# Nanobody design against phosphoribosyl-ATP pyrophosphatase

The target is a bacterial phosphoribosyl-ATP pyrophosphatase, an enzyme of histidine biosynthesis. The site is mostly helical and combines hydrophobic and charged side chains with a short loop. Every effect on binding and every structure described here comes from computer prediction, with no laboratory measurement behind it.

Target sequence: MNQDDIITLLYETLQERKNADPKKSYVAGLYKRGTKQIAKKMGEEAVELVIDAMRLDAQPDKKKRRESFTEEAADLMFHLLVLLAHHDVPPEDVFDVLRQRLGVGGLVEKASRSQENPE

The starting binder is a 121-residue nanobody: QVQLQESGGGLVQPGGSLRLSCAASGRIDDDSVSSWFRQAPGKEREFVAVAAFGGVIQFYADSVQGRFTVSRDDAKNTVYLQMNSLKPEDTAVYYCAISLGFSFRSGSKYWGQGTQVTVSS

Co-folded model of the target and the binder:
């Protein structure tokens, strides 16, 4: 893989798991049970991340708290990617929404700035 | 509950090869994350290699890239670490770790007891 984009690699792998044996693959099992189960797992990870965030606030310098928080964040992101893949929504579409909220002006502003102030 | 048993460690000369095995007591699902760590005397435990999704995702520490290879035999529920071109710096206790269901939560991660690898003349 020529790119270091772990999100793209994970998403493509998760799409391939749609064809896997649900008895052998955790992800294929999630797809078989459908949107409700995937959303339930994602919600559970979100709650655990909130708990870990509060614990990290109480002990911000404790390595184990930071590690646990990071692990829960990864689990939440993973299940979000499963949900996106289940509905064939690429992560780039999510990023495009975020870019628009930041005023896609990052890209448009850079192009306009280059025309107005050629450096 | 999964129990892990490492084997294959020992004494080897520089430039030699060893294959470590990590046998699991139960079925490892195809999305499990299998990893190897090592700990040299007086040092913190460090990452060596990881494989996930049946080996589709593989990553190695820079210090072992090109010399070490992870693999898995699903029929035997066993993960392997092939170590070639061994150096004295590779001397350590090697640990296998497995995370089921592609989860990184502490309670979902299982560790073996470790196997000693010593690379010395």
């Amino acid at each position: 893989m020529n790119q270091d984009d772990i999100i793209t690699l994970l998403y493509e792998t998760l799409q391939e798991r749609k064809n896997a044996d649900p008895k052998k693959s955790y992800v294929a099992g999630l797809y078989k049970r459908g949107t409700k189960q995937i959303a339930k797992k994602m919600g559970e990870e979100a709650v655990e991340l909130v708990i870990d965030a509060m614990r990290l606030d109480a002990q911000p310098d404790k390595k184990k708290r930071r590690e646990s928080f990071t692990e829960e964040a990864a689990d939440l992101m993973f299940h979000l990617l499963v949900l996106l893949a289940h509905h064939d929504v690429p992560p780039e579409d999510v990023f495009d929404v975020l870019r628009q909220r930041l005023g896609v002006g990052g890209l448009v502003e850079k192009a306009s700035r280059s025309q107005e102030n050629p450096e | 509950q999964v129990q892990l048993q490492e084997s294959g460690g020992g004494l080897v000369q520089p430039g030699g090869s060893l294959r470590l095995s990590c046998a699991a007591s139960g079925r490892i699902d195809d999305d499990s994350v299998s990893s190897w760590f090592r700990q040299a005397p007086g040092k913190e435990r460090e990452f060596v290699a990881v494989a996930a999704f049946g080996g589709v995702i593989q990553f190695y520490a820079d210090s072992v890239q090109g010399r070490f290879t992870v693999s898995r035999d699903d029929a035997k529920n066993t993960v392997y670490l092939q170590m070639n071109s061994l150096k004295p710096e590779d001397t350590a206790v090697y640990y296998c770790a497995i995370s089921l269901g592609f989860s990184f939560r502490s309670g979902s991660k299982y560790w073996g007891q470790g196997t000693q690898v010593t690379v010395s003349s």

Numbering is sequential along each chain, not by an antibody scheme. Residues belong to the binder unless marked as the target's. Each mutant is built from and compared with the working design, the best one so far.

Mutant 1. R27W, D31N, G101H and F102N are predicted to be a large loss for binding, with no reliable pose. In CDR1, D31 normally forms a salt bridge with target R17 and hydrogen bonds to target S25, Y26 and V27. Asparagine cannot supply that charge, and N102 in CDR3 gives up aromatic packing on target L10 and F78.

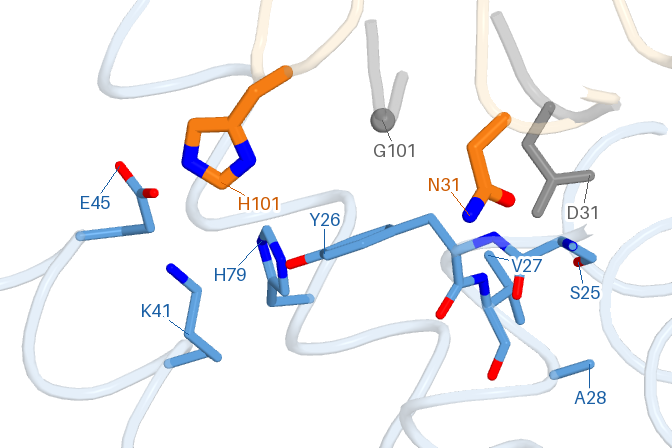
D31N and G101H on the earlier pose near target S25, Y26 and V27, with old side chains gray, new ones orange and target residues blue. Here and below, any dashes link polar atoms that lie close in one sampled model; a bond that most other predictions lack is treated as absent in the text.

Mutant 2. After R27A, D31Y, G54A and S106G, the binder is expected to hold the target far more loosely, and its placement is uncertain. Alanine shortens the side chain resting on target K24, while tyrosine puts a bulky, neutral ring into D31's polar network.

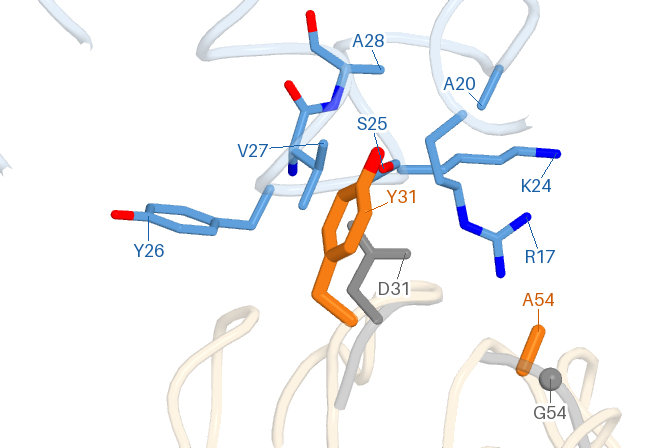
D31Y and G54A on the earlier pose near target R17 and S25.

Mutant 3. Carrying R27F, D30V, G101Q and S103M, the binder forms a much weaker predicted interaction, without a dependable pose. R27 and D30 both lie against target K24, and methionine lacks the hydroxyl that S103 offers target D75. The separate effects are unresolved.

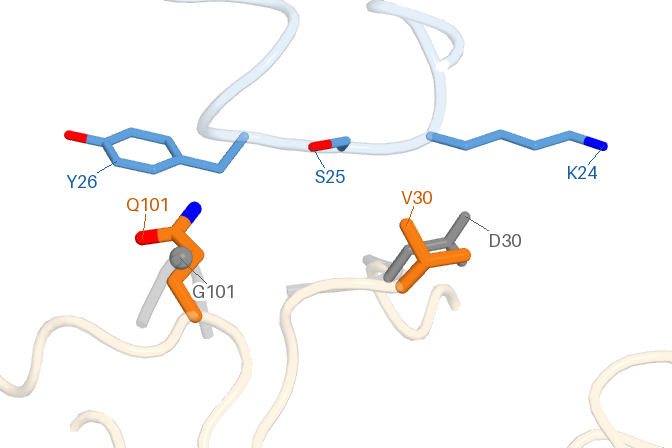
D30V and G101Q near target K24, S25 and Y26.

Mutant 4. D29K, D30Y, F53W and F102N amount to a large predicted loss, and the binder finds no clear position. F53 in CDR2 sits among target T13, L14, R17 and F78, where tryptophan may be too big. CDR1 also loses two acids near target K24.

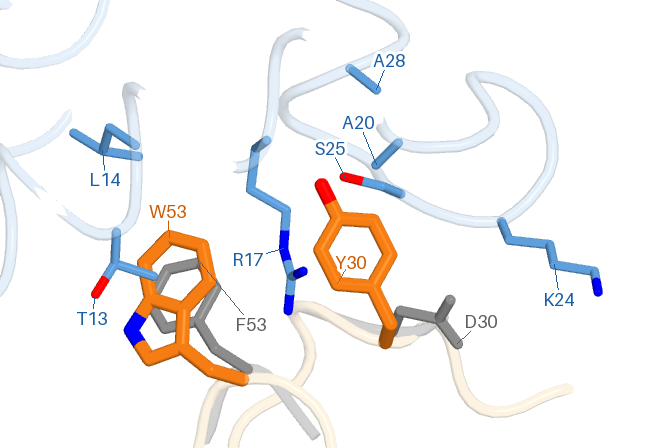
F53W and D30Y on the earlier pose near target T13, R17 and K24.

Mutant 5. With G101L and F104P, the modelled grip is far looser and the pose unreliable. F104 packs on target E71 and A74, and its backbone hydrogen bonds to target D75. Proline has neither the aromatic ring nor an amide hydrogen, which could explain the result, though G101L may contribute.

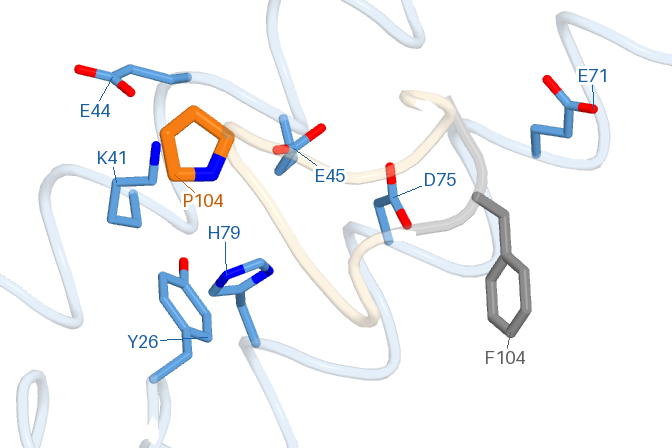
F104P on the earlier pose near target E71 and D75.

Mutant 6. G54I, S103L, R105K and S106D give a much weaker computed interaction and no trustworthy pose. R105 bridges target E45 and D75; lysine keeps the charge but offers fewer hydrogen bonds. Leucine also removes S103's hydroxyl, and D106 brings an acid near target E71.

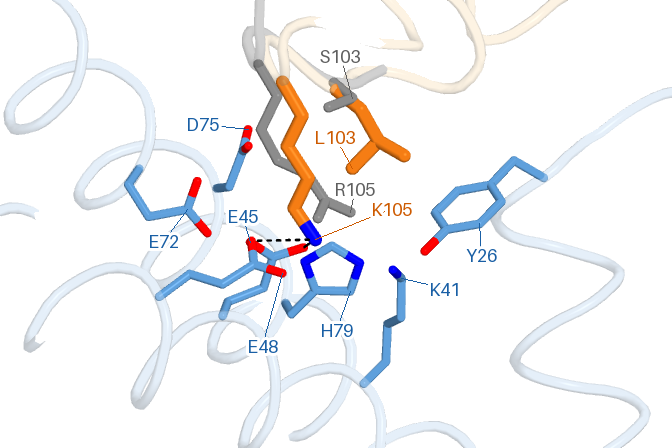
R105K and S103L near target E45 and D75.

Mutant 7. D31T, V56S, G101K and F102L are a large setback for predicted binding, leaving the pose undefined. Threonine cannot replace D31's salt bridge to target R17, and leucine offers target L10 and F78 less surface than F102 does.

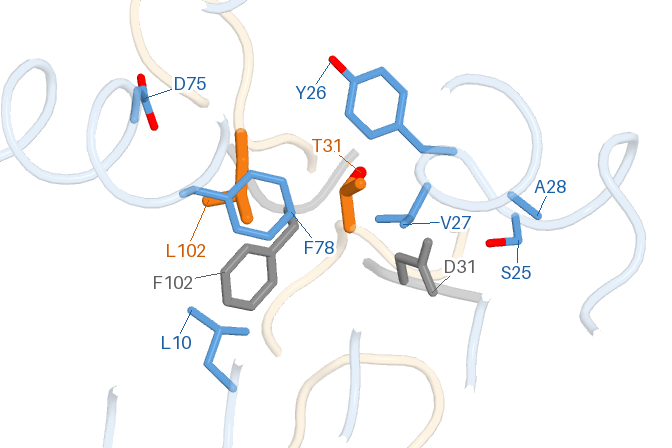
D31T and F102L near target L10, S25 and F78.

Mutant 8. After R27P, D30E, S103N and F104Y, the binder is predicted to hold on more loosely. E30 preserves the backbone hydrogen bond and packing with target K24, but P27 and N103 make no lasting contact. Y104 only grazes target Y26, D75, F78 and H79, so both hydrogen bonds from positions 103 and 104 to target D75 are gone.

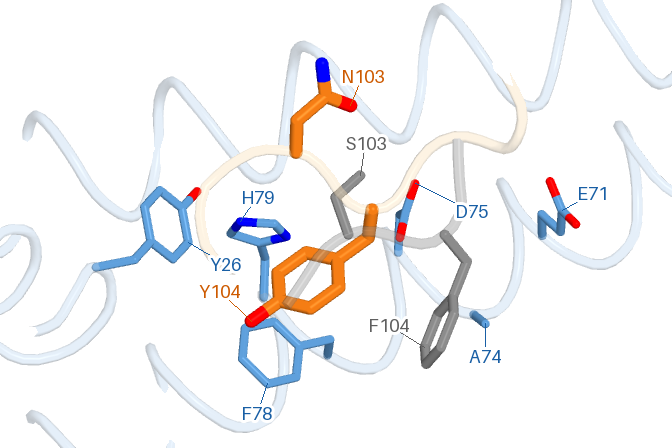
F104Y and S103N near target D75, F78 and H79.

Mutant 9. Carrying F53Y, G101R, F104P and S106G, the binder makes a far weaker predicted interaction, with no settled pose. Tyrosine adds a hydroxyl to F53's largely hydrophobic surroundings, and proline again removes the ring and amide hydrogen at 104.

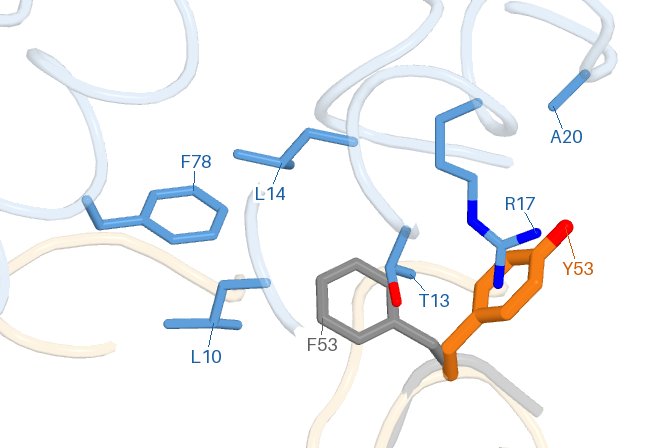
F53Y on the earlier pose near target T13, L14 and F78.

Mutant 10. D29Q and S103R are computed to be a large loss, with no reliable placement. D29 only brushes target K24 and Y26, while S103 hydrogen bonds to target D75. Arginine would seem to suit that acidic neighbourhood, so charge alone does not explain the result; its length may be a problem.

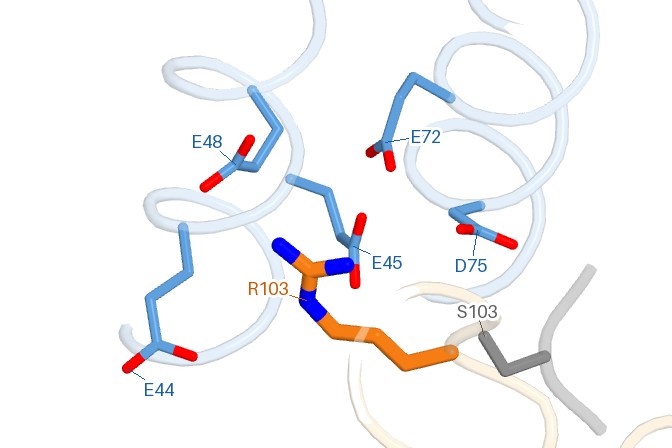
S103R near target E45, E48 and D75.

Mutant 11. With R27W, F53S, S103V and F104I, the predicted hold is looser and the binder shifts. S53 touches target E16 and hydrogen bonds to target R17, giving up the ring's broad packing. V103 packs on target L10 and F78, and I104 on target Y26 and F78. W27 makes no steady contact, and CDR1 loses hydrogen bonds to target K24 and V27, apparently outweighing the new packing.

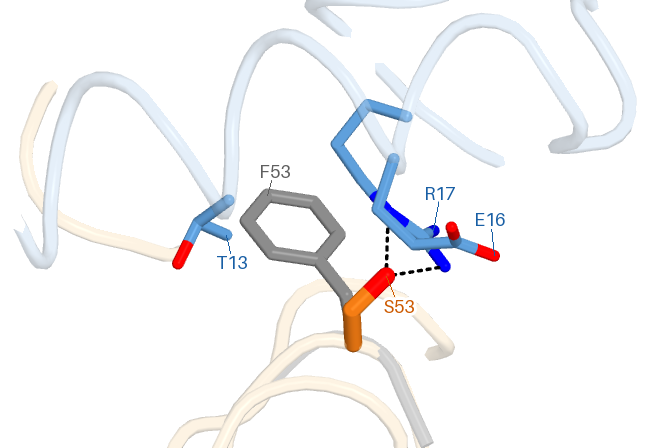
F53S near target T13, E16 and R17, with the old binder laid onto the new pose.

Mutant 12. V56R and S108R give a stronger predicted interaction, and this becomes the working design. V56 in CDR2 scarcely reaches target T13, whereas arginine packs on target T13 and E16 and forms a salt bridge with the latter. R108 has no steady contact, so R56 is the likelier cause, though it is not tested alone. D29 also gains a hydrogen bond to the backbone of target Y26, while framework E44 loses its salt bridge to target K63.

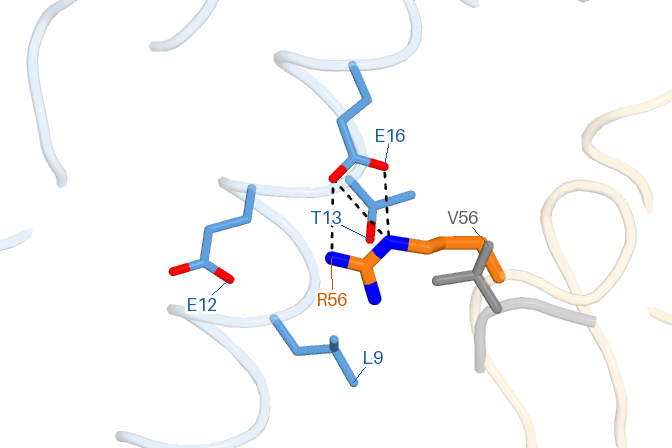
V56R near target T13 and E16.

Mutant 13. D30P, D31V, F59Y and S106V are a large predicted loss, and the pose becomes uncertain. Proline may distort the backbone that bonds to target K24, and valine removes D31's carboxylate. V106 also cannot keep the hydroxyl that S106 now offers target E71.

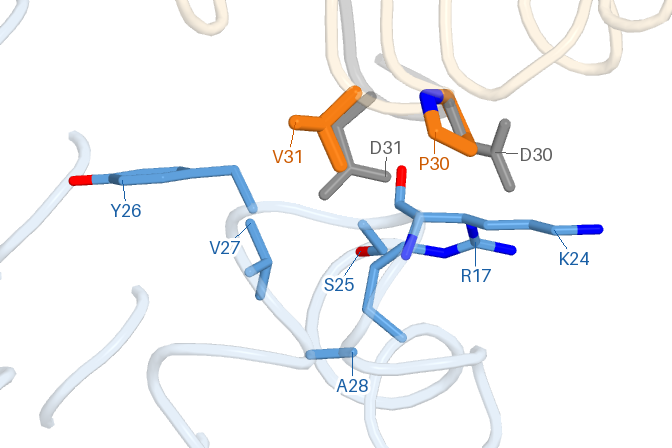
D31V and D30P on the earlier pose near target R17, K24 and S25.

Mutant 14. After D31T and F102Y, the binder is expected to hold on far more loosely, without a clear pose. F102 now packs on target Y26, and tyrosine adds only a hydroxyl. Losing D31's charge is the more obvious suspect, but the two edits are not separated.

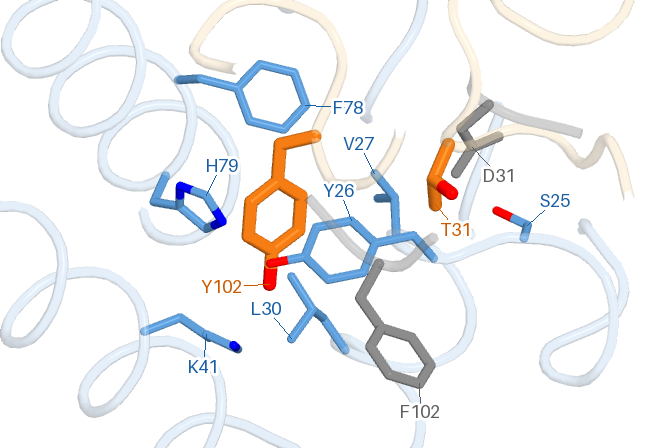
D31T and F102Y on the earlier pose near target S25, Y26 and V27.

Mutant 15. Carrying D29N, R56K, S103I and G107A, the binder forms a much weaker modelled interaction and has no dependable pose. Asparagine removes D29's charge beside target Y26, and lysine has less reach than R56 toward target E16. Positions 103 and 107 have little contact to lose, so the contacts do not fully explain the size of the drop.

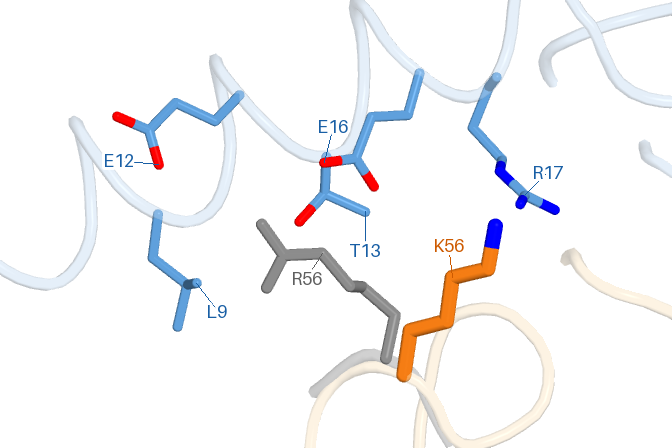
R56K on the earlier pose near target T13 and E16.

Mutant 16. V33A, S99R, G101I and G107R are a predicted gain for binding and are carried forward. None of these positions has a steady contact beforehand. R107 now forms salt bridges with target D52 and E72, I101 packs on target F78, and R99 grazes target E71; A33 still makes no contact. Added positive charge facing the acids and extra hydrophobic packing probably both help.

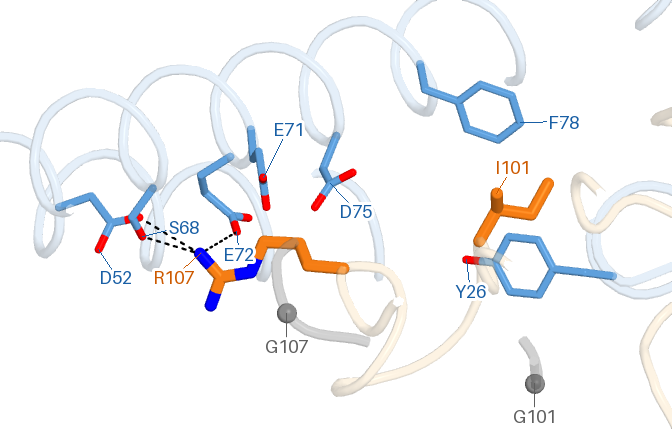
G107R and G101I near target D52, E72 and F78.

Mutant 17. With D29Q, D31W, F59Q and S103D, the computed grip is far looser and the pose unreliable. Both CDR1 edits remove acids that hydrogen bond to the target loop. Q59 gives up aromatic packing on target M1 and L9, and D103 may be repelled by target E45.

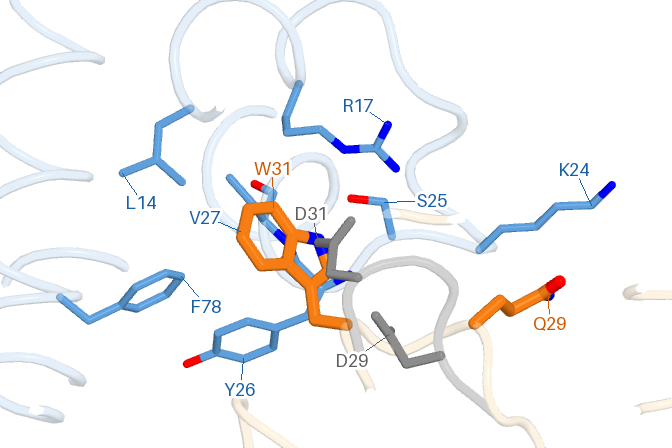
D31W and D29Q on the earlier pose near target R17, S25 and Y26.

Mutant 18. G54D, Q58K, I101P and S106E strengthen the predicted interaction, making this the working design. P101 packs on target Y26 instead of target F78 and may stiffen CDR3. D54, like the glycine before it, only brushes target R17, while K58 and E106 make no steady contact. R27 gains a hydrogen bond to the backbone of target K24, but R56 now lies near the like charge of target R17. The contacts explain the gain only partly.

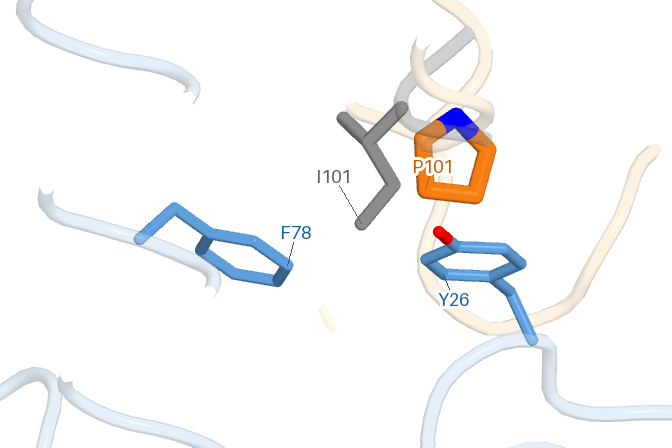
I101P near target Y26 and F78.

Mutant 19. D30S, F53G, D54G and F104R are a large predicted loss, with no credible pose. G53 has no side chain to cover target L10, T13, R17 and F78. Arginine also replaces the ring of F104, which now rests on target E44.

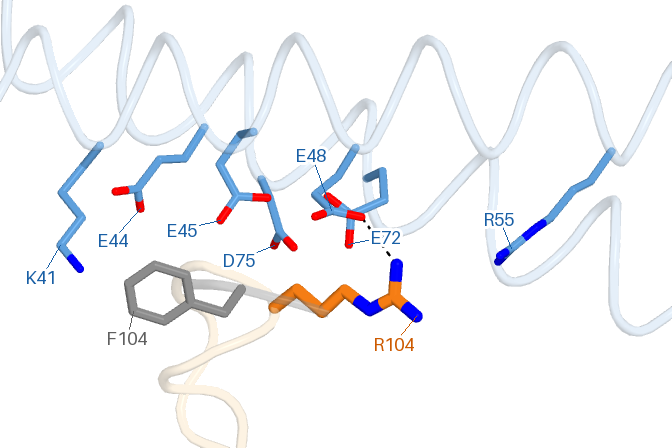
F104R near target E44, E45 and E48.

Mutant 18 is the best design overall, with a confident modelled interface and far better predicted binding than the start. It carries V33A, G54D, V56R, Q58K, S99R, G101P, S106E, G107R and S108R.

Final sequence: QVQLQESGGGLVQPGGSLRLSCAASGRIDDDSASSWFRQAPGKEREFVAVAAFDGRIKFYADSVQGRFTVSRDDAKNTVYLQMNSLKPEDTAVYYCAIRLPFSFRERRKYWGQGTQVTVSS

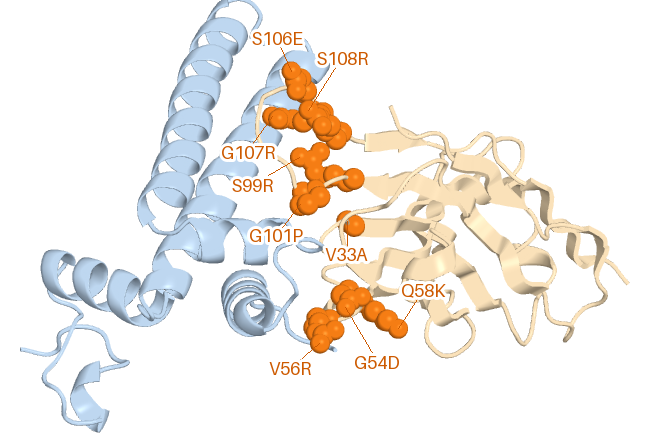
The final complex, with the target pale blue, the binder pale orange and side chains that differ from the start as orange spheres.

The predictions favor a polar CDR1 against target K24 to V27, with R27, D29 and D30 along the loop and D31 also pairing with target R17. In CDR2 they favor phenylalanine at 53 over target L10, T13 and F78, hydrophobic I57 and F59 on target L9, and arginine at 56 facing target E16. In CDR3, P101 and F102 pack on target Y26, F104 rests on target E44, and R99 pairs with target D75. Arginine at 107 accompanies a predicted gain, although its salt bridges are not among the final contacts.

The predictions argue against replacing D31, F53, F102 or F104, enlarging S103, or adding positive charge merely because acids are nearby. Every mutant that changes one of those five residues fares worse, but each carries other edits too, so the case against any single edit remains an inference.